# Side-chain edits in a nanobody designed against tRNA-specific adenosine deaminase

The target was tRNA-specific adenosine deaminase.

Target sequence: MPNTNRTPTPTGAPAPARAPDPVRDRWRAAMRLALDEAGQAVPGGDVPVGAVVLSADGTTVLGVGHNEREATGDPTAHAEVLAIRRAAAKTGQWRLSGCTLVVTLEPCTMCAGAIVLSRVDRVVYGARDEKAGAAGSLWDVVRDRRLNHRPEVIEGVLAEECAALLTDFFRGR

Starting nanobody, numbered sequentially along the chain: EVQLVESGGGLVQAGGSLRLSCVASGINSGLDSMAWYRQPPGNERDWVATIVDEYTLYADSVKGRFTVSRDNAKNTLYLQMNSLEPEDTATYYCWDTIRKIWGQGTLVTVSS

Predicted starting complex, target first:
């Protein structure tokens, strides 16, 4: 059996240098922006999760967000929800068809529901959330076939850095 | 120690162009993951563009008018700004997304 040492291991450990992966590599720039956005949550005491919504061609940012639960007292103010709302406001419509959501941490059940209802074509996330993730780890709400929309899911983009940001935040408490 | 120094700002008429430069000193490893931000007078700092390897992203307000690029041999990041509008008036900062370092900023003023 694998490692019996119970020391927590960061999710999304970096692979050794590898051959280019165009499917994932095209999202690295957006994940960098999401990581920078995530850092803005820290002064307010929020868990550093960041999200961006991209236009259909993947090159224009329509909305950004970071966790704001502590900053605003809003229990639903997750990065994904805020980014989706801001993108919808920018486009003037609730359907984000063709768009991609990029988020530093695997969406929880609340955000997975928002993602499906927003009609984005794709969700890209960095670190897995083994305790609460709803895009494949603990649940798979995002791709539940009983729902009337099923985005593509791409995981593991800059996963080690996304996980390290969370680890550093919780160690600083 | 690593420093980022922007230049190329100034006063320009609406419709004009400027090229901003951001020169990194104290490094030898290149500028593979960089961004431009801007702070309009009396407002918060807004994201403008990001470049990671060969991939670029732009804010909706600048897409098609601004182009980010870099020259790693010179440790220099560029922002080519075309079709400038008064709303582009701001102090422009480069940001190293890995080293978490801001430049000191360069002022761009676009007059009508």
């Amino acid at each position: 059996m694998p490692n019996t040492n119970r020391t927590p291991t960061p999710t999304g450990a970096p692979a050794p240098a590898r051959a280019p992966d165009p499917v994932r590599d095209r999202w690295r720039a957006a994940m960098r922006l999401a990581l920078d956005e995530a850092g803005q949550a820290v002064p307010g005491g929020d868990v550093p999760v960041g999200a961006v919504v991209l236009s259909a061609d993947g090159t224009t940012v329509l909305g950004v967000g970071h966790n704001e639960r502590e900053a605003t007292g809003d229990p639903t103010a997750h990065a994904e929800v805020l980014a989706i709302r801001r993108a919808a406001a920018k486009t003037g419509q609730w359907r984000l068809s063709g768009c991609t959501l990029v988020v530093t941490l695997e969406p929880c059940t609340m955000c997975a529901g928002a993602i499906v209802l927003s009609r984005v074509d794709r969700v890209v996330y960095g670190a897995r959330d083994e305790k609460a993730g709803a895009a494949g780890s603990l649940w798979d709400v995002v791709r539940d076939r009983r729902l009337n929309h099923r985005p593509e899911v791409i995981e593991g983009v800059l996963a080690e850095e996304c996980a390290a940001l969370l680890t550093d935040f919780f160690r600083g408490r | 120690e690593v420093q980022l120094v922007e230049s190329g700002g100034g006063l320009v008429q609406a419709g004009g162009s400027l090229r901003l430069s951001c020169v990194a000193s104290g490094i030898n490893s290149g500028l593979d993951s960089m961004a431009w931000y801007r702070q309009p007078p009396g407002n918060e700092r807004d994201w403008v563009a990001t470049i990671v390897d060969e991939y670029t992203l732009y804010a909706d307000s600048v897409k098609g008018r601004f182009t980010v690029s870099r020259d790693n041999a010179k440790n220099t990041l560029y922002l080519q700004m075309n079709s400038l509008e008064p709303e582009d008036t701001a102090t422009y900062y480069c940001w190293d997304t890995i080293r978490k370092i801001w430049g000191q900023g360069t002022l761009v003023t676009v007059s009508s």

All structures and binding effects described here came from computation, and none from experiment.

## CDR2 and the target helix

The first round put valine in place of the binder's Leu57 and isoleucine in place of Thr97, and predicted binding was far weaker. Leu57, in CDR2, had rested against the target's helical Ala29 and Ala30 and loop residue Thr59, while Thr97, in CDR3, grazed Arg32 and Asp36. The variant could not be placed reliably on the target. Valine may have been too short to reach the alanines, or isoleucine too nonpolar beside the charged pair.

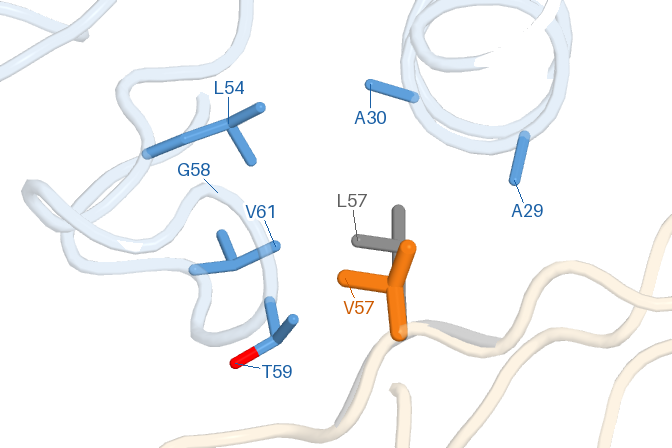
Valine in place of Leu57, overlaid on the earlier pose near target Ala29, Ala30 and Thr59, with the old side chain gray, the new one orange and target residues blue. Each close-up shows one of several predicted models, with close polar atoms joined by dashes; the discussion ignores those that don't recur across predictions.

Glutamine in place of Ser33 and glutamate in place of Val52 made a much poorer predicted binder in round two. Ser33, in CDR1, had only brushed the target's Arg32, whereas Val52 lay against Arg28, Ala29 and Arg32. No dependable bound structure emerged. Although arginines can attract glutamate, this site may have needed a compact nonpolar group against the alanine. The longer glutamine could also have crowded Arg32.

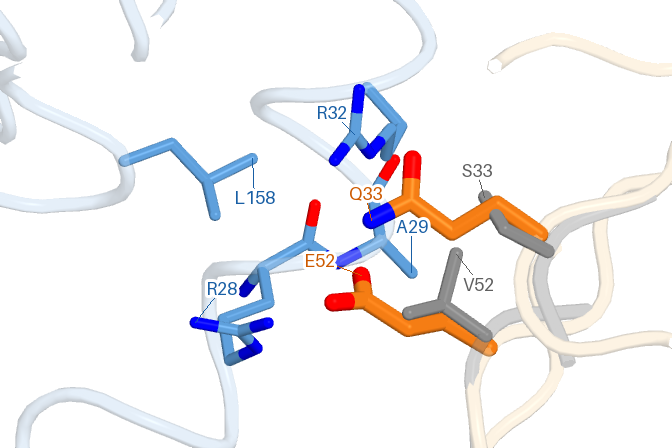
Glutamate in place of Val52 and glutamine in place of Ser33, overlaid on the earlier pose near target Arg28, Ala29 and Arg32.

Round three, with arginine in place of Tyr55 and valine in place of Thr97, was predicted to weaken binding greatly. The tyrosine had leaned on the target's Asp25 and Arg26, and the variant's position was uncertain. Arginine could pair with the aspartate but might be repelled by Arg26. Valine kept the shape of threonine while removing its hydroxyl, another possible cost.

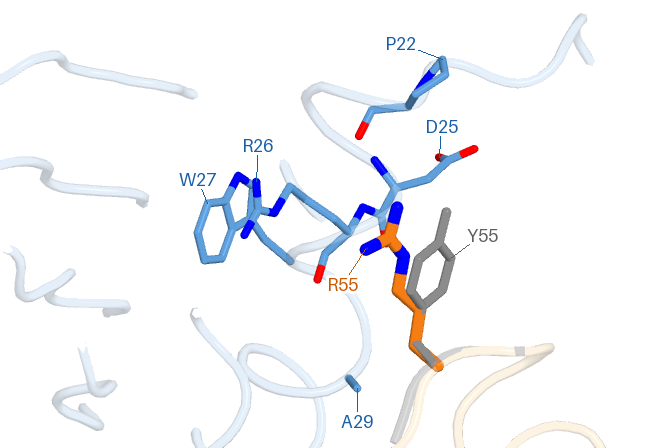
Arginine in place of Tyr55, overlaid on the earlier pose near target Asp25 and Arg26.

In round four, glutamate in place of Tyr55 and serine in place of Leu57 were also expected to hurt badly, leaving no trustworthy complex. Glutamate brought the opposite charge to the same target pair and may have been repelled by Asp25. Serine gave up most of the nonpolar surface that had covered Ala29 and Ala30.

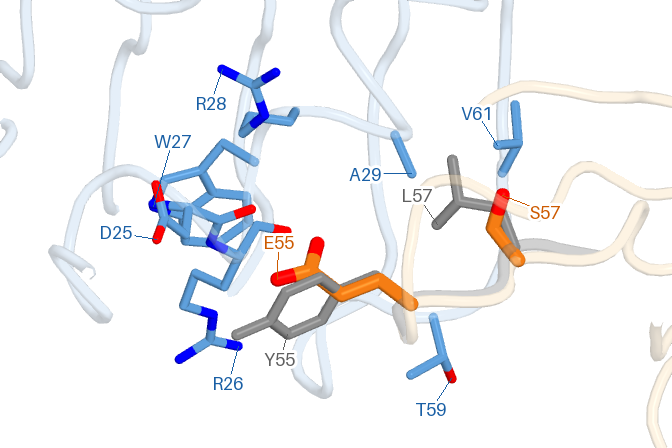
Serine in place of Leu57 and glutamate in place of Tyr55, overlaid on the earlier pose near target Asp25, Arg26, Ala29 and Thr59.

## The Arg28 edge and the CDR3 contacts

Round five introduced tyrosine in place of Asp53 and lysine in place of Thr97, and the variant was predicted to bind worse. Asp53 had made only glancing contact with the target's Arg28. The nanobody now bound differently, with Tyr53 against Val47, Arg69 and Glu70 of the target and hydrogen-bonded to the last. Lys97 lay against Phe169 and hydrogen-bonded to the backbone of Phe169 and Gly172. These contacts belonged to another pose and so added nothing to the original interface.

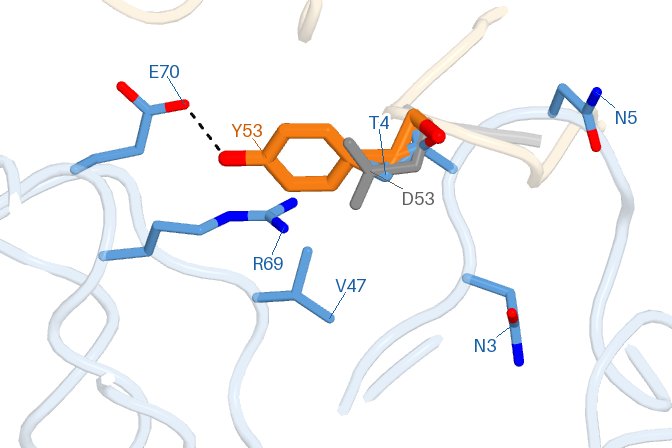
Tyrosine in place of Asp53, with the old binder laid onto the new pose near target Val47, Arg69 and Glu70.

Predicted binding was far weaker in round six, which paired tyrosine in place of Asp53 with alanine in place of Thr97. This time no pose was credible. The edits removed a negative charge near the target's Arg28 and a hydroxyl near Arg32 and Asp36, and either loss may have mattered. The alternative pose of round five seemed to depend on the lysine, the only difference between the two variants.

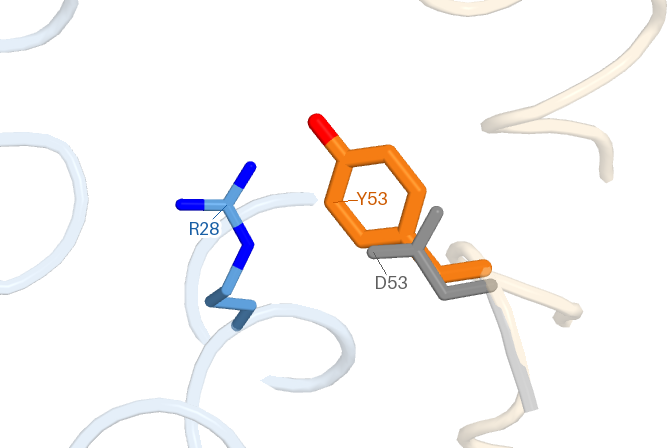
Tyrosine in place of Asp53, overlaid on the earlier pose beside target Arg28.

Glutamate in place of Asp53 and isoleucine in place of Tyr55 were predicted to strengthen binding in round seven, and this variant replaced the start as the working design. Glu53 kept the negative charge on a longer side chain, though it still only skimmed the target's Arg28. Ile55 lay against Arg26 and Ala29, where tyrosine had met Asp25 and Arg26. The smaller residue may have fitted the helix more closely, but neither edit was tested alone.

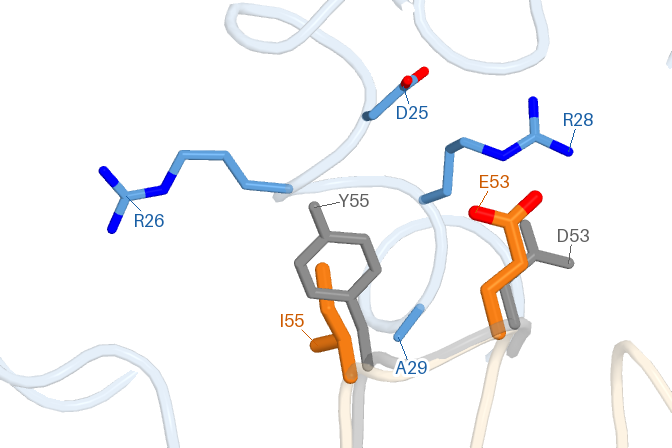
Isoleucine in place of Tyr55 and glutamate in place of Asp53, near target Asp25, Arg26, Arg28 and Ala29.

Round eight placed tyrosine in place of Trp95 and valine in place of Thr97, giving a far poorer predicted binder. In the working design, Trp95 both touched and hydrogen-bonded to the target's Asp36, and Thr97 rested on Arg32. The variant had no reliable placement. Tyrosine can also donate a hydrogen bond, but from a different position than the indole nitrogen, and valine has no side-chain donor.

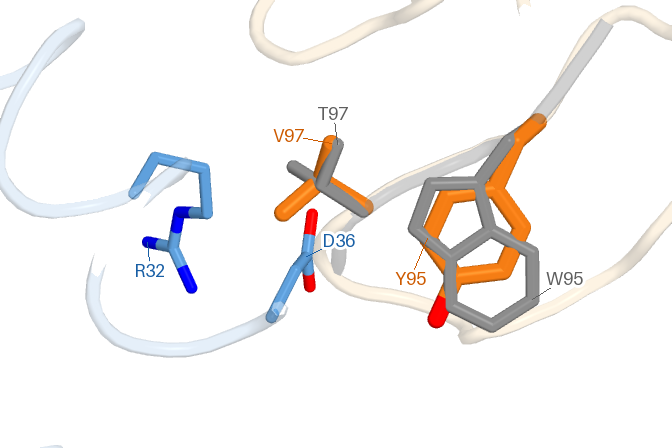
Valine in place of Thr97 and tyrosine in place of Trp95, overlaid on the earlier pose near target Arg32 and Asp36.

## The CDR2 strand and the surface around Ala29

With isoleucine in place of Leu57 and aspartate in place of Tyr58, round nine was predicted to bind much worse. Leu57 had covered the target's Ala29, Ala30 and Thr59, and the backbone of Tyr58 had hydrogen-bonded to that of Thr59 and Val61. No convincing complex remained. Aspartate favors extended strands less than tyrosine does and may have disturbed this pairing, while isoleucine branches closer to the backbone than leucine and may have fitted poorly.

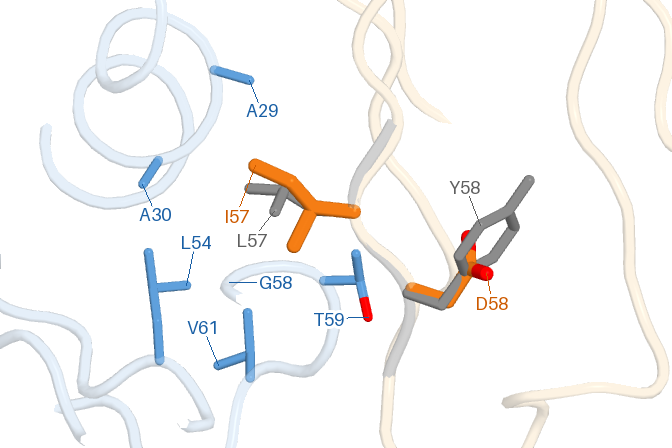
Isoleucine in place of Leu57 and aspartate in place of Tyr58, overlaid on the earlier pose near target Ala29, Ala30, Thr59 and Val61.

Isoleucine in place of Val52 and glycine in place of Lys100 were expected to hurt severely in round ten, where the binding mode was again unresolved. Val52 had sat against the target's Ala29 and Arg32, perhaps with no room for another carbon. Lys100 had no persistent target contact, so any harm from glycine was probably indirect, such as a loosening of CDR3.

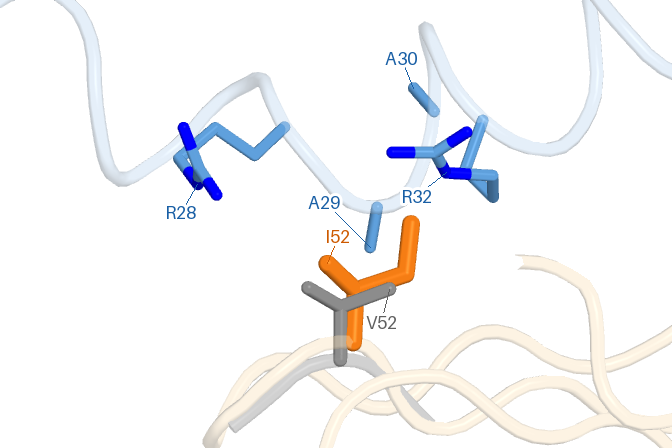
Isoleucine in place of Val52, overlaid on the earlier pose near target Arg28, Ala29 and Arg32.

In round eleven, leucine in place of Ile55 and isoleucine in place of Thr97 were predicted to weaken binding sharply. The old residues had met the target's Arg26 and Ala29, and Arg32, respectively, and the new ones could not be positioned with any certainty. Leucine changed only the branching, whereas isoleucine again removed the hydroxyl at 97. The result therefore did not rule out leucine at 55.

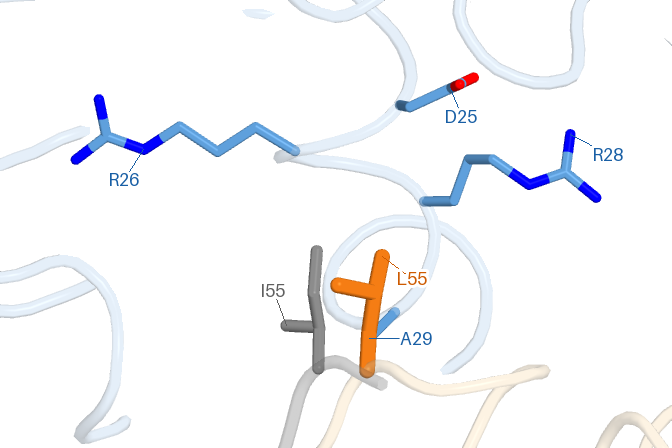
Leucine in place of Ile55, near target Asp25, Arg26, Arg28 and Ala29.

Valine in place of Leu57 and glutamine in place of Thr97 gave far weaker predicted binding in round twelve, with no settled pose. As in the first round, valine may have fallen short of the target's Ala29 and Ala30. Glutamine was polar but possibly too long for the space by Arg32. The working design remained that of round seven.

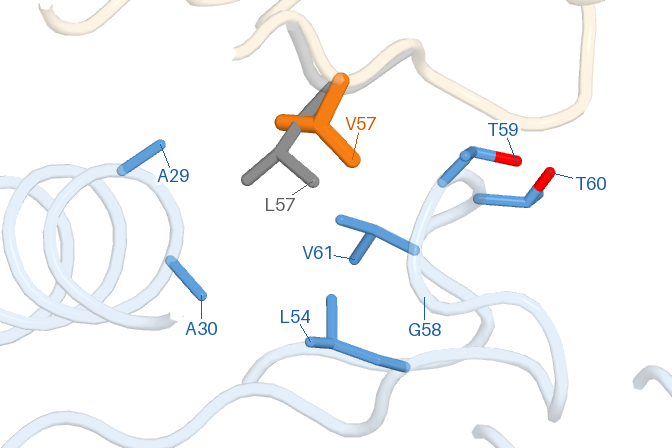
Valine in place of Leu57, overlaid on the earlier pose near target Ala29, Ala30, Thr59 and Val61.

## Asp36, Asp25 and their surroundings

Round thirteen, with alanine in place of Thr56 and serine in place of Thr97, yielded a better predicted binder, which became the working design. Ala56 grazed the target's Thr59 just as threonine had. Ser97 kept the contact with Arg32 and added a hydrogen bond to Asp36, perhaps because losing the methyl group freed the hydroxyl to turn. The binder's Ser33 also settled against Arg32, although Lys100 came near that like charge. The new bond was a plausible source of the gain, but alanine may have contributed.

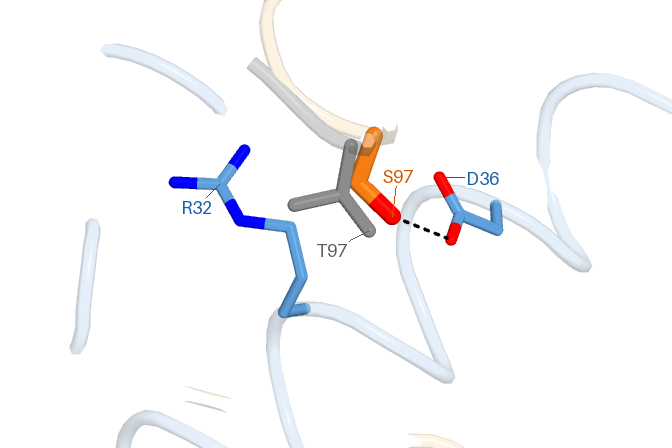
Serine in place of Thr97, beside target Arg32 and Asp36.

Glycine in place of Ser29 and glutamine in place of Ile55 were expected to help in round fourteen, and both were carried forward. Binder position 29 had no lasting target contact before or after. Ile55 had by then been touching the target's Asp25, Arg26 and Ala29. Glutamine retained the latter two contacts and hydrogen-bonded to the backbone of Asp25, as suits a neutral amide on a partly nonpolar stem. Elsewhere, the binder's Lys63 gained a salt bridge to the target's Asp57. The shares of the two edits could not be separated.

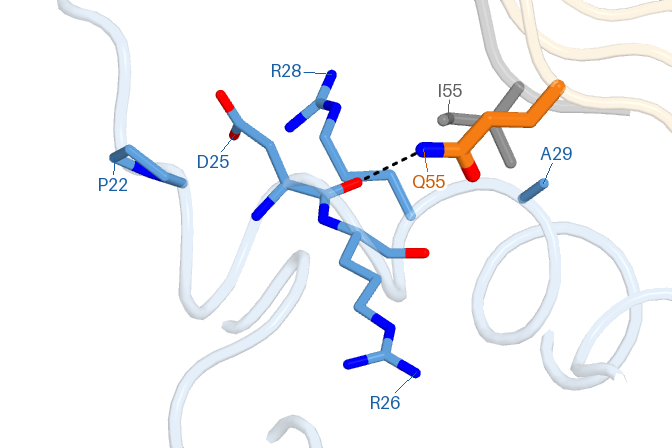
Glutamine in place of Ile55, near target Asp25, Arg26 and Ala29.

Round fifteen put serine in place of Thr50 and tyrosine in place of Gln55, and the variant was predicted to bind far worse. Tyrosine returned to the target's Asp25 and Arg26, without the backbone hydrogen bond or the Ala29 contact. Ser50 lost the light touch of threonine on Ala29 and Leu33, and the binder's Leu57 lost contact with the target's Leu54. Together these changes suggested a looser fit, and neither edit was kept.

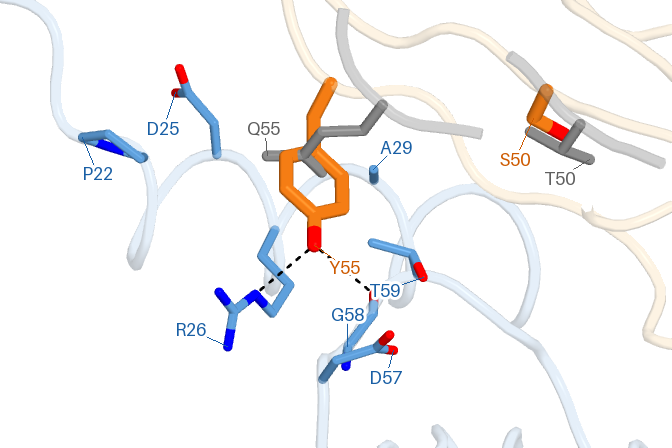
Tyrosine in place of Gln55 and serine in place of Thr50, near target Asp25, Arg26, Ala29 and Thr59.

## What the target wants from a binder

The best design was that of round fourteen, a far better predicted binder than the start, with a confidently modelled interface. It carried Gly29, Glu53, Gln55, Ala56 and Ser97.

Final sequence: EVQLVESGGGLVQAGGSLRLSCVASGINGGLDSMAWYRQPPGNERDWVATIVEEQALYADSVKGRFTVSRDNAKNTLYLQMNSLEPEDTATYYCWDSIRKIWGQGTLVTVSS

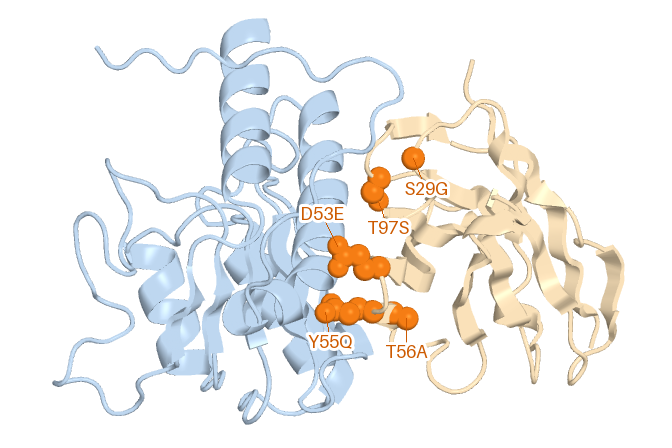
The whole final complex, with the target pale blue, the binder pale orange and side chains that differ from the start as orange spheres.

The predictions favored a close-fitting nonpolar center. The binder's Val52 lay against the target's Ala29 and Arg32, Trp47 against Leu33 and Val61, and Leu57 across Ala29, Ala30, Leu54, Thr59 and Val61. Beside these, the backbones of the binder's Tyr58 and Asp60 paired with the target segment from Thr59 to Val61.

Around that center they favored well-placed polar groups. The binder's Trp95 and Ser97 hydrogen-bonded to Asp36, and its neutral Gln55 to the Asp25 backbone. In the final model, Glu53 formed salt bridges with the target's Arg18 and Arg28, and Lys63 formed one with Asp57.

Because edits always came in pairs, the warnings about single positions remained inferences. The predictions argued against replacing the binder's Val52, Leu57, Tyr58 or Trp95, and against tyrosine at 53 or a charge at 55. At 97 they favored a small hydroxyl-bearing side chain, preferably serine, over nonpolar or long residues.